# Antibody mutations against a STAS-like domain from Deinococcus

The surface this antibody covers on the Deinococcus STAS-like domain-containing protein runs from a group of β-strands, across a short loop, to the neighbouring helices. It mixes hydrophobic patches with polar and charged side chains.

Target sequence: MEITKVSLVNIAKTSVCTSSEDGIRVYDTIITEFTKNHIVDLSFKDVKYVISAFLNAAIGQLYKDYSDTYLRERLALSHVNNEQLEILREVIANAKKYYTNMALYEEHRREILGDDDGED

Starting antibody Fv: VH: QVQLQQSGAELAKPGASVNLSCKASGYAFTLYEMHWVKQRPGQGLEWIGYINPYDGYTSYNQQFKDKATLTADKSSSTAYMQLSRLTYEDSSVYYCARRPLIYLGYYGQLDVWGTGTTVTVSS VL: DVLMTQIPLSLPVSLGDQASISCRSSQNLLTSDGNNILEWYLQKPGQSPKLLIYKASNRFSGVPDRFSGSGSGTDFTLKISRVEAEDLGVYYCFQNDVEISTFGSGTKLEIK

Here is the predicted structure of the unmutated complex.
């Protein structure tokens, strides 16, 4: 399986990774590589500042459509420091919780609106 | 089978250098960091550092940054450690061990170890 | 620099005894996602180290349930409920960091 390096700084065109719009471009690059059946090595090289809004747009969003097992096997990190990794860990934890709750909400909504013929 | 095959024993004089090798087989070499660990006779384990064999990134224990140099050859699936300016205190067994690259908050472990290479520094 | 201190350095036991080994870190090992970056390794005589416990309390595949890890933050404990001959050797705690990792000083489990 091929590995493609994806540079945060190169995709965002800045070492200051704070824009959700730039984060979405990283996300789009990642999913494009996944369609090619590639492993993505996401590089934090030369990142001077990064915030949770950027990382949620880039990485947190992946949890909507990809399982933790899939991402663990296909998305690696490089050049990440401890501070950046702590921010990312929180983003991932929140994204997992958010998309789990969203799935439960949609199941509840379907039950109320007519997939269940009288139950709740 | 996942294996780490380490090179044979080394005998060296003070002031010399040695190269140790750790050949990986049975897994995708570039998806794992290679860590190196020192153990003096009758002593505990000392973490030296690691290399990411995909891009050559290294991280070292501060005590070893002027002693050890880590490299990797993707084509031969082999990690190397050069020990320079040897002293008697460098006489030890040196282990290699792999750790999976960090995937989105997943913590890889040193799950496979080599059998060790003994380095003896003697005049 | 993270300092990992183990107590005791040597722990003589009789087979069948309970054993308890302590590890203290100079820095907090609890990450923002609620996991501790703390592992335990066993090195049997003449062998390479082997992983026993990760995330402070999770047994690695194939590790008997008589091994249990506990603790959080800076203070951690490994317990062996009934020591067997195959359990003898040196136990190391390990701070498994993304950049700089550190082994504890080691605890030798040996027969009285």
């Amino acid at each position: 399986m091929e590995i493609t390096k994806v540079s945060l700084v190169n995709i965002a065109k800045t070492s200051v990774c704070t824009s959700s719009e730039d984060g979405i471009r990283v996300y789009d690059t990642i999913i494009t590589e996944f369609t090619k059946n590639h492993i993505v090595d996401l590089s934090f090289k030369d990142v001077k500042y990064v915030i949770s809004a950027f990382l949620n747009a880039a990485i947190g969003q992946l949890y909507k459509d990809y399982s933790d097992t899939y991402l663990r096997e296909r998305l690696a990190l490089s050049h990440v420091n401890n501070e950046q990794l702590e921010i990312l860990r929180e983003v991932i934890a929140n994204a997992k919780k958010y998309y789990t709750n969203m799935a439960l909400y949609e199941e509840h909504r379907r039950e109320i609106l007519g997939d269940d013929d009288g139950e709740d | 089978q996942v294996q780490l095959q380490q090179s044979g024993a080394e005998l060296a004089k003070p002031g010399a250098s040695v190269n140790l090798s750790c050949k990986a087989s049975g897994y995708a070499f570039t998806l794992y960091e290679m860590h190196w660990v020192k153990q003096r006779p009758g002593q505990g384990l000392e973490w030296i550092g690691y290399i990411n064999p995909y891009d050559g990134y290294t991280s070292y224990n501060q005590q070893f940054k002027d002693k050890a140099t880590l490299t990797a050859d993707k084509s031969s699936s082999t990690a190397y450690m050069q020990l320079s300016r040897l002293t008697y205190e460098d006489s030890s067994v040196y282990y290699c061990a792999r750790r999976p690259l960090i995937y989105l908050g997943y913590y890889g472990q040193l799950d496979v170890w080599g059998t060790g290479t003994t380095v003896t520094v003697s005049s | 620099d993270v300092l990992m201190t183990q107590i005791p350095l040597s722990l003589p036991v009789s087979l069948g005894d309970q054993a308890s080994i302590s590890c203290r870190s100079s820095q907090n090992l609890l990450t923002s996602d609620g996991n501790n970056i703390l592992e335990w390794y066993l090195q049997k005589p003449g062998q390479s180290p082997k992983l026993l416990i990760y995330k402070a309390s999770n047994r690695f595949s194939g590790v008997p349930d008589r091994f249990s890890g506990s603790g959080s933050g800076t203070d951690f404990t490994l317990k062996i409920s009934r020591v067997e001959a195959e359990d003898l050797g040196v136990y190391y705690c390990f701070q498994n960091d993304v950049e700089i990792s550190t082994f504890g000083s080691g605890t030798k489990l040996e027969i009285k």

H: and L: mark the antibody's heavy and light chains, and unprefixed residues belong to the target. Numbering is sequential along each chain. All structures, and all verdicts on whether a mutation helps or hurts binding, come from computation rather than experiment.

## H:G105K

In CDR-H3, H:G105 only grazes R89 and I92 on a target helix. The lysine candidate ranks lower than the starting design, which remains the running best. It has no reliable modelled pose, but a long, positive side chain could plausibly crowd the helix and repel R89.

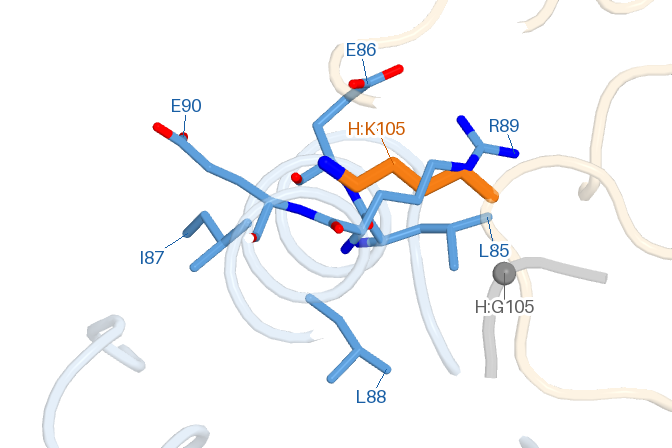
H:G105K, overlaid on the earlier pose near E86, R89 and E90, with the old residue gray, the new one orange and target residues blue. The close-ups each come from a single predicted structure, whose polar contacts are dashed; some don't hold up in repeat predictions, and the text doesn't count them.

## L:E99Y

L:E99, in CDR-L3, hydrogen-bonds to N82 at the start of that helix. Tyrosine here is expected to reduce affinity and is dropped. Again the complex cannot be placed with confidence, so I can only suggest that the ring is a poor substitute for glutamate's flexible hydrogen-bond acceptor.

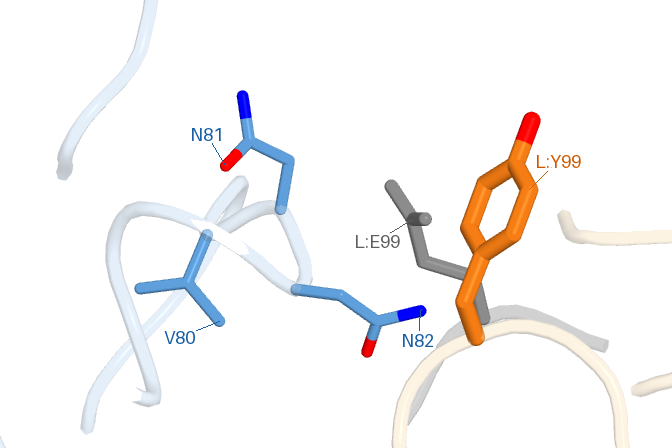
L:E99Y beside V80, N81 and N82.

## H:L101R

H:L101, in CDR-H3, rests against A76 on a target strand. With arginine, the candidate ranks far higher and becomes the running best.

H:R101 forms a salt bridge with D41 on a nearby strand. H:Y54 also settles against D41, and L:E99 gains a hydrogen bond to the N82 backbone. The likely explanation is that arginine has both the reach and the charge to pair with a carboxylate that leucine leaves unused.

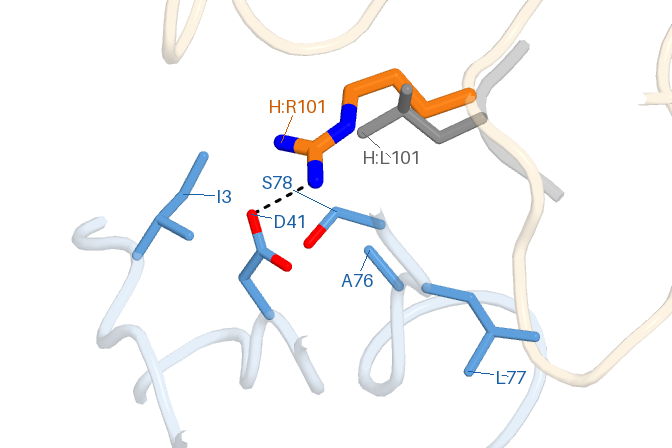
H:L101R with D41, A76 and S78.

## H:L31I and L:I37T

H:L31, in CDR-H1, lies against I3, while L:I37, in CDR-L1, has no persistent target contact. Mutating both leaves the ranking about level, and neither mutation is kept. H:I31 loses steady contact with the target and L:T37 merely brushes R89. Both positions look peripheral, though opposing effects could cancel.

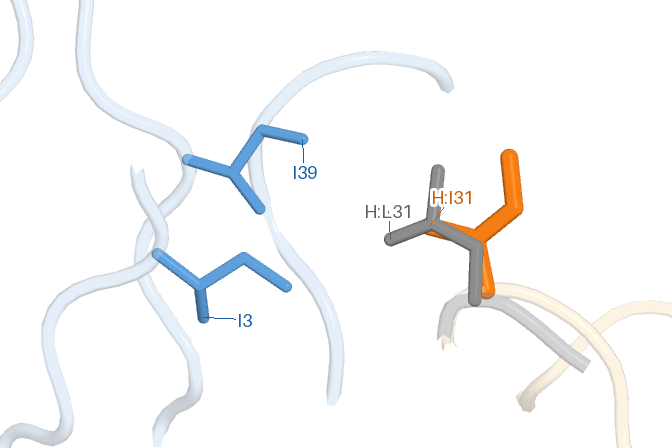
H:L31I near I3 and I39.

## H:R101G

This mutation removes the side chain that pairs with D41. It is expected to reduce affinity sharply, so the arginine stays. No dependable pose emerges. Losing the salt bridge is the obvious suspect, and glycine may also loosen CDR-H3.

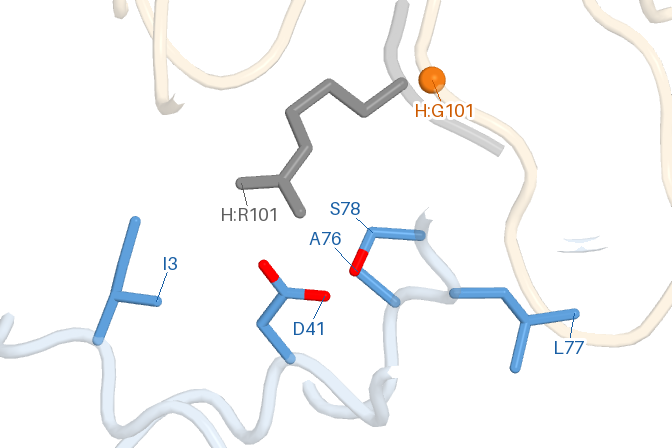
H:R101G with D41, A76 and S78.

## H:Y57T and H:Y106G

H:Y57, in CDR-H2, packs against H79 in the target loop. H:Y106, in CDR-H3, leans on R72 and hydrogen-bonds to K96. The candidate replacing both ranks about the same as the running best and is not adopted.

H:T57 hardly reaches H79, and H:G106 makes no lasting contact. The H:D55 salt bridge to K5 and the L:E99 bond to the N82 backbone also disappear. The contacts do not explain why so much can go at so little predicted cost.

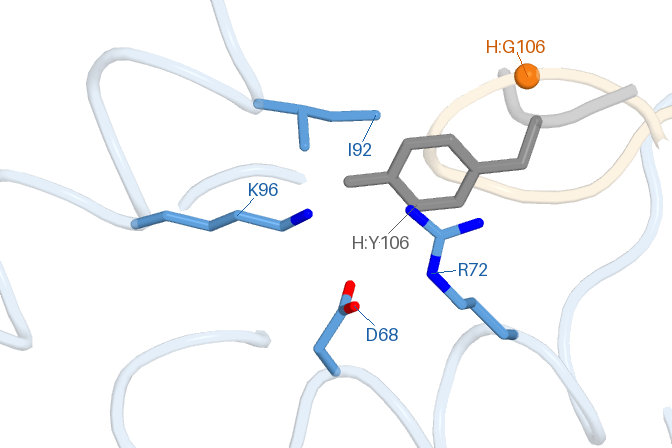
H:Y106G near D68, R72 and K96.

## L:D33E

L:D33, in CDR-L1, sits against R89. Lengthening it to glutamate is expected to reduce affinity, and aspartate is retained. L:E33 has the same charge and still lies against R89, so the contacts offer no explanation. The extra flexibility may carry a cost with nothing gained in return.

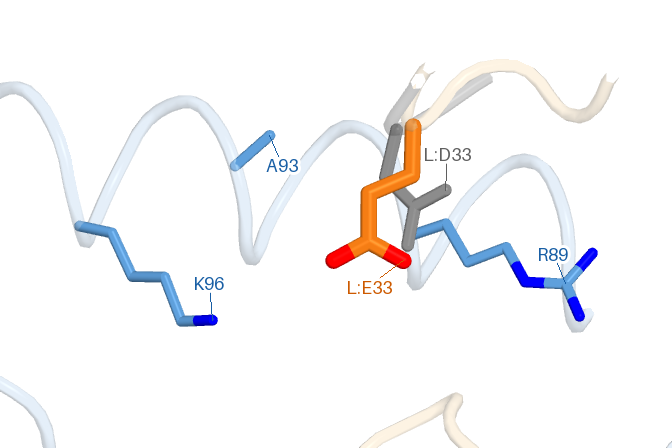
L:D33E near R89, A93 and K96.

## H:I102L and H:Y107Q

Both mutations fall in CDR-H3. H:I102 packs against L77 and shares a main-chain hydrogen bond with it, while H:Y107 only skims L85 and R89. The pair ranks higher, and both pass into the running best.

H:L102 keeps the L77 interactions and adds packing against L85, while H:Q107 just grazes R89. Leucine branches farther from the backbone than isoleucine and may fit this hydrophobic patch better, but neither mutation is tested alone, so the credit belongs to the pair.

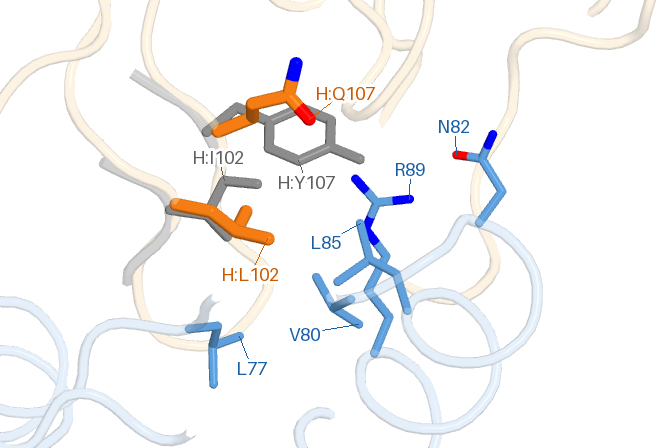
H:I102L and H:Y107Q with L77, V80, L85 and R89.

## L:D97Y

L:D97, in CDR-L3, hydrogen-bonds to N82. The tyrosine candidate ranks far lower and is set aside.

L:Y97 bonds to E86 instead, and H:L31 picks up I39, but the rest of CDR-L3 loses ground. L:V98 comes off L85, and L:E99 gives up both N81 and its bond to the N82 backbone. The bulky ring probably displaces the loop from the start of the helix.

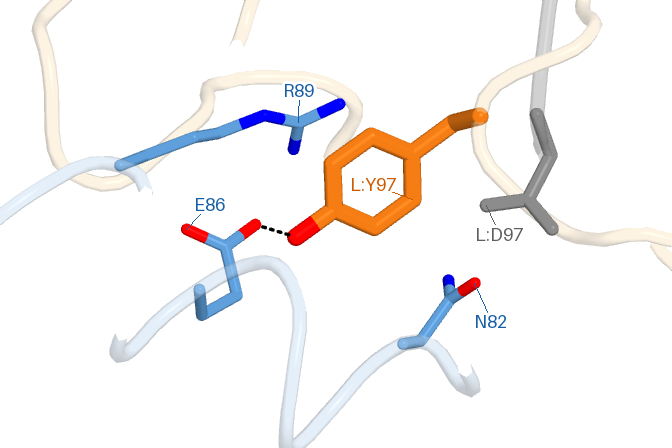
L:D97Y with N82, E86 and R89.

## H:Y103M

H:Y103, in CDR-H3, lies along R72 through A76, where a target helix gives way to a strand. Methionine is expected to enhance affinity, and this candidate takes over as the running best.

H:M103 touches the same residues, so the visible differences lie elsewhere. H:L102 adds V80, H:L104 trades Y63 for R72, and H:L31 gains I39. My reading is that a slender, flexible side chain follows this surface better than a rigid ring and lets its neighbours settle.

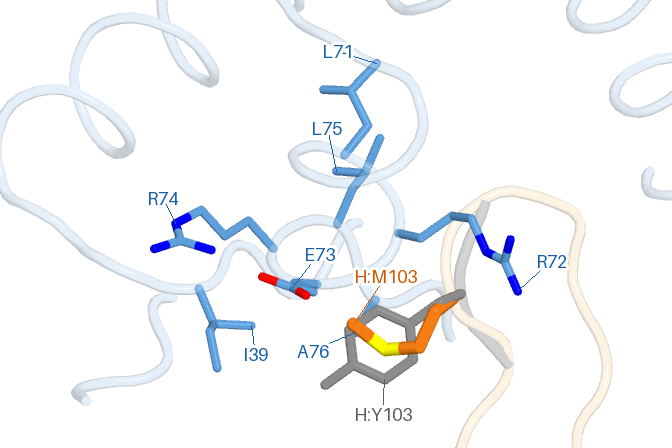
H:Y103M along R72, E73, R74, L75 and A76.

## L:S32G

L:S32, in CDR-L1, hydrogen-bonds to E86 through both backbone and side chain, and also bonds to the main chain at E86 and E90. Glycine leaves predicted affinity essentially unchanged, so serine stays. L:G32 keeps only its backbone bond to E86, while L:D33 gains a salt bridge with R89 that may offset the loss.

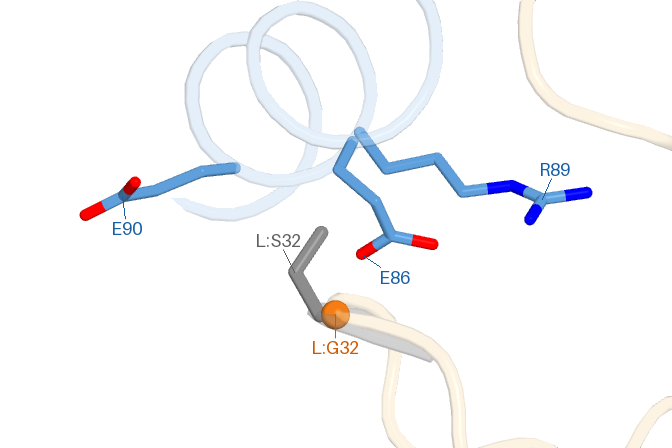
L:S32G with E86, R89 and E90.

## L:D97N

Here the aspartate that bonds to N82 becomes a neutral amide of similar size. The candidate ranks about level with the running best and is not carried forward.

L:N97 rests against N82 without that bond, while L:V98 gains contact with N81 and a backbone hydrogen bond to N82. Farther off, H:D55 comes close to the like-charged D41. Taken with the tyrosine result, this suggests that compactness matters more than charge at L:97.

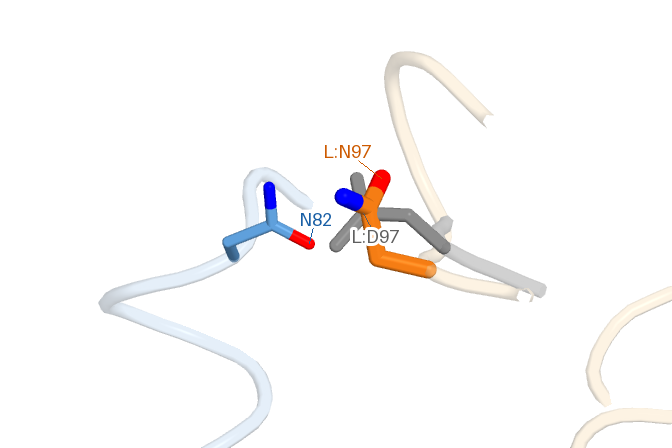
L:D97N beside N82.

## H:Y57Q and H:R101S

H:Y57 packs against H79, and H:R101 supplies the salt bridge to D41. Together these mutations are expected to reduce affinity greatly, and both are discarded.

H:Q57 stays against H79 and adds a bond to its backbone, and L:T31 meets E86. H:S101, however, has no steady contact, and H:D55 approaches D41 with no arginine to balance the charges. The double mutation cannot apportion blame, but the earlier glycine result points toward loss of the arginine.

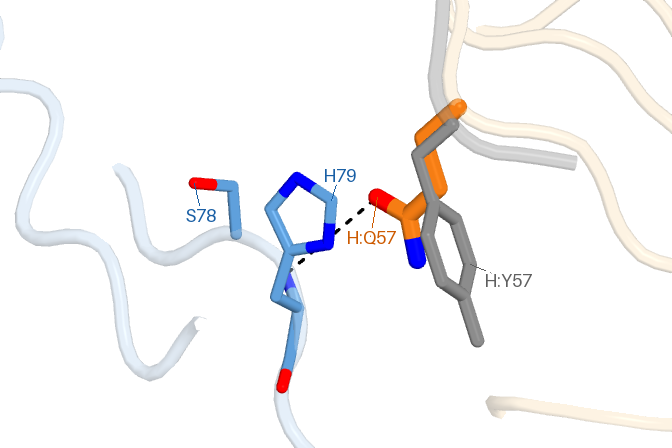
H:Y57Q beside S78 and H79.

## H:D55S and H:L102Y

H:D55, in CDR-H2, hydrogen-bonds to H79. H:L102 bonds to the L77 backbone and nestles among L77, V80 and L85. This candidate ranks far lower, leaving the running best in place.

H:S55 scarcely reaches H79, and H:Y102 holds on to L77 and L85 but loses V80. CDR-H3 also rearranges: H:L104 moves from R72 to I59 and Y63, and H:G105 loses a backbone hydrogen bond to R89 as H:Q107 gains a bond to that residue. An oversized ring, the lost H79 bond, or both could be responsible.

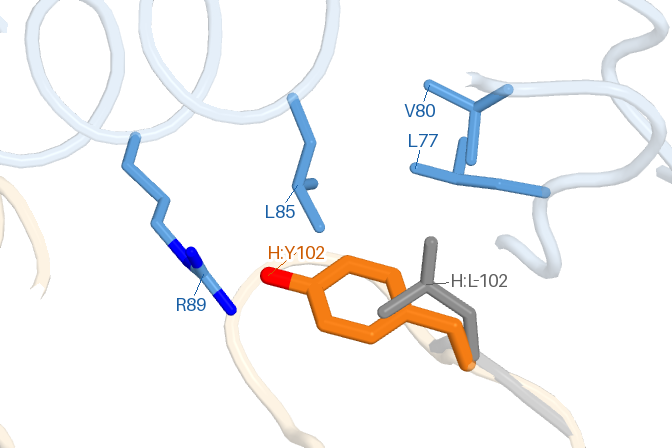
H:L102Y with L77, V80, L85 and R89.

## L:V98I

L:V98, in CDR-L3, sits against N82 and L85. Isoleucine makes no appreciable difference to the ranking, and valine is kept. L:I98 extends to V80 and N81, and R89 gains a hydrogen bond from H:Q107 and a salt bridge with L:D33. L:E99, though, loses its bond to the N82 backbone, so gains and losses may balance.

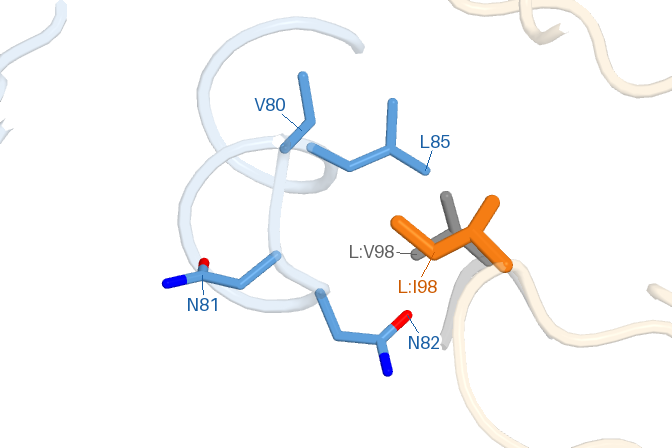
L:V98I with V80, N81, N82 and L85.

## The best design and what the target wants

The overall best design carries H:L101R, H:I102L, H:Y103M and H:Y107Q, all in CDR-H3. It ranks far higher than the start, and its interface is predicted with confidence.

Final antibody Fv: VH: QVQLQQSGAELAKPGASVNLSCKASGYAFTLYEMHWVKQRPGQGLEWIGYINPYDGYTSYNQQFKDKATLTADKSSSTAYMQLSRLTYEDSSVYYCARRPRLMLGYQGQLDVWGTGTTVTVSS VL: DVLMTQIPLSLPVSLGDQASISCRSSQNLLTSDGNNILEWYLQKPGQSPKLLIYKASNRFSGVPDRFSGSGSGTDFTLKISRVEAEDLGVYYCFQNDVEISTFGSGTKLEIK

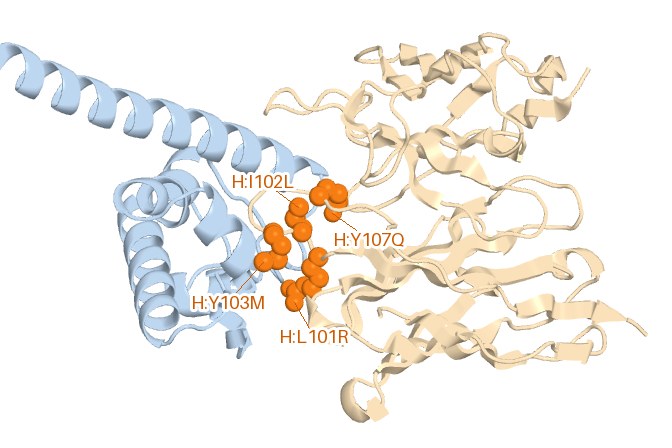
The final complex, with the target pale blue, the binder pale orange and the side chains that differ from the start as orange spheres.

Above all, the predictions favor a long, positive side chain at H:101 to pair with D41. Next to it, they favor leucine at H:102 against L77, V80 and L85, in a design that also has glutamine at H:107, and flexible methionine at H:103 along R72 through A76. Main-chain hydrogen bonds from H:L102 to L77 and from H:L104 to L75 hold this segment against the target strand, while H:G105 bonds to R89 through its backbone.

On the light chain, the predictions favor compact polar residues at L:97, valine or isoleucine at L:98 and glutamate at L:99, all around N82, with aspartate at L:33 beside R89. L:S32 appears replaceable, as do H:L31, L:I37, H:Y57 and H:Y106 in the pairs tried.

The changes to avoid are loss of the H:101 arginine, lysine at H:105, glutamate at L:33, and tyrosine at L:97, L:99 or, less certainly, H:102. In these models, matching charge and shape counts for more than adding bulk or contacts.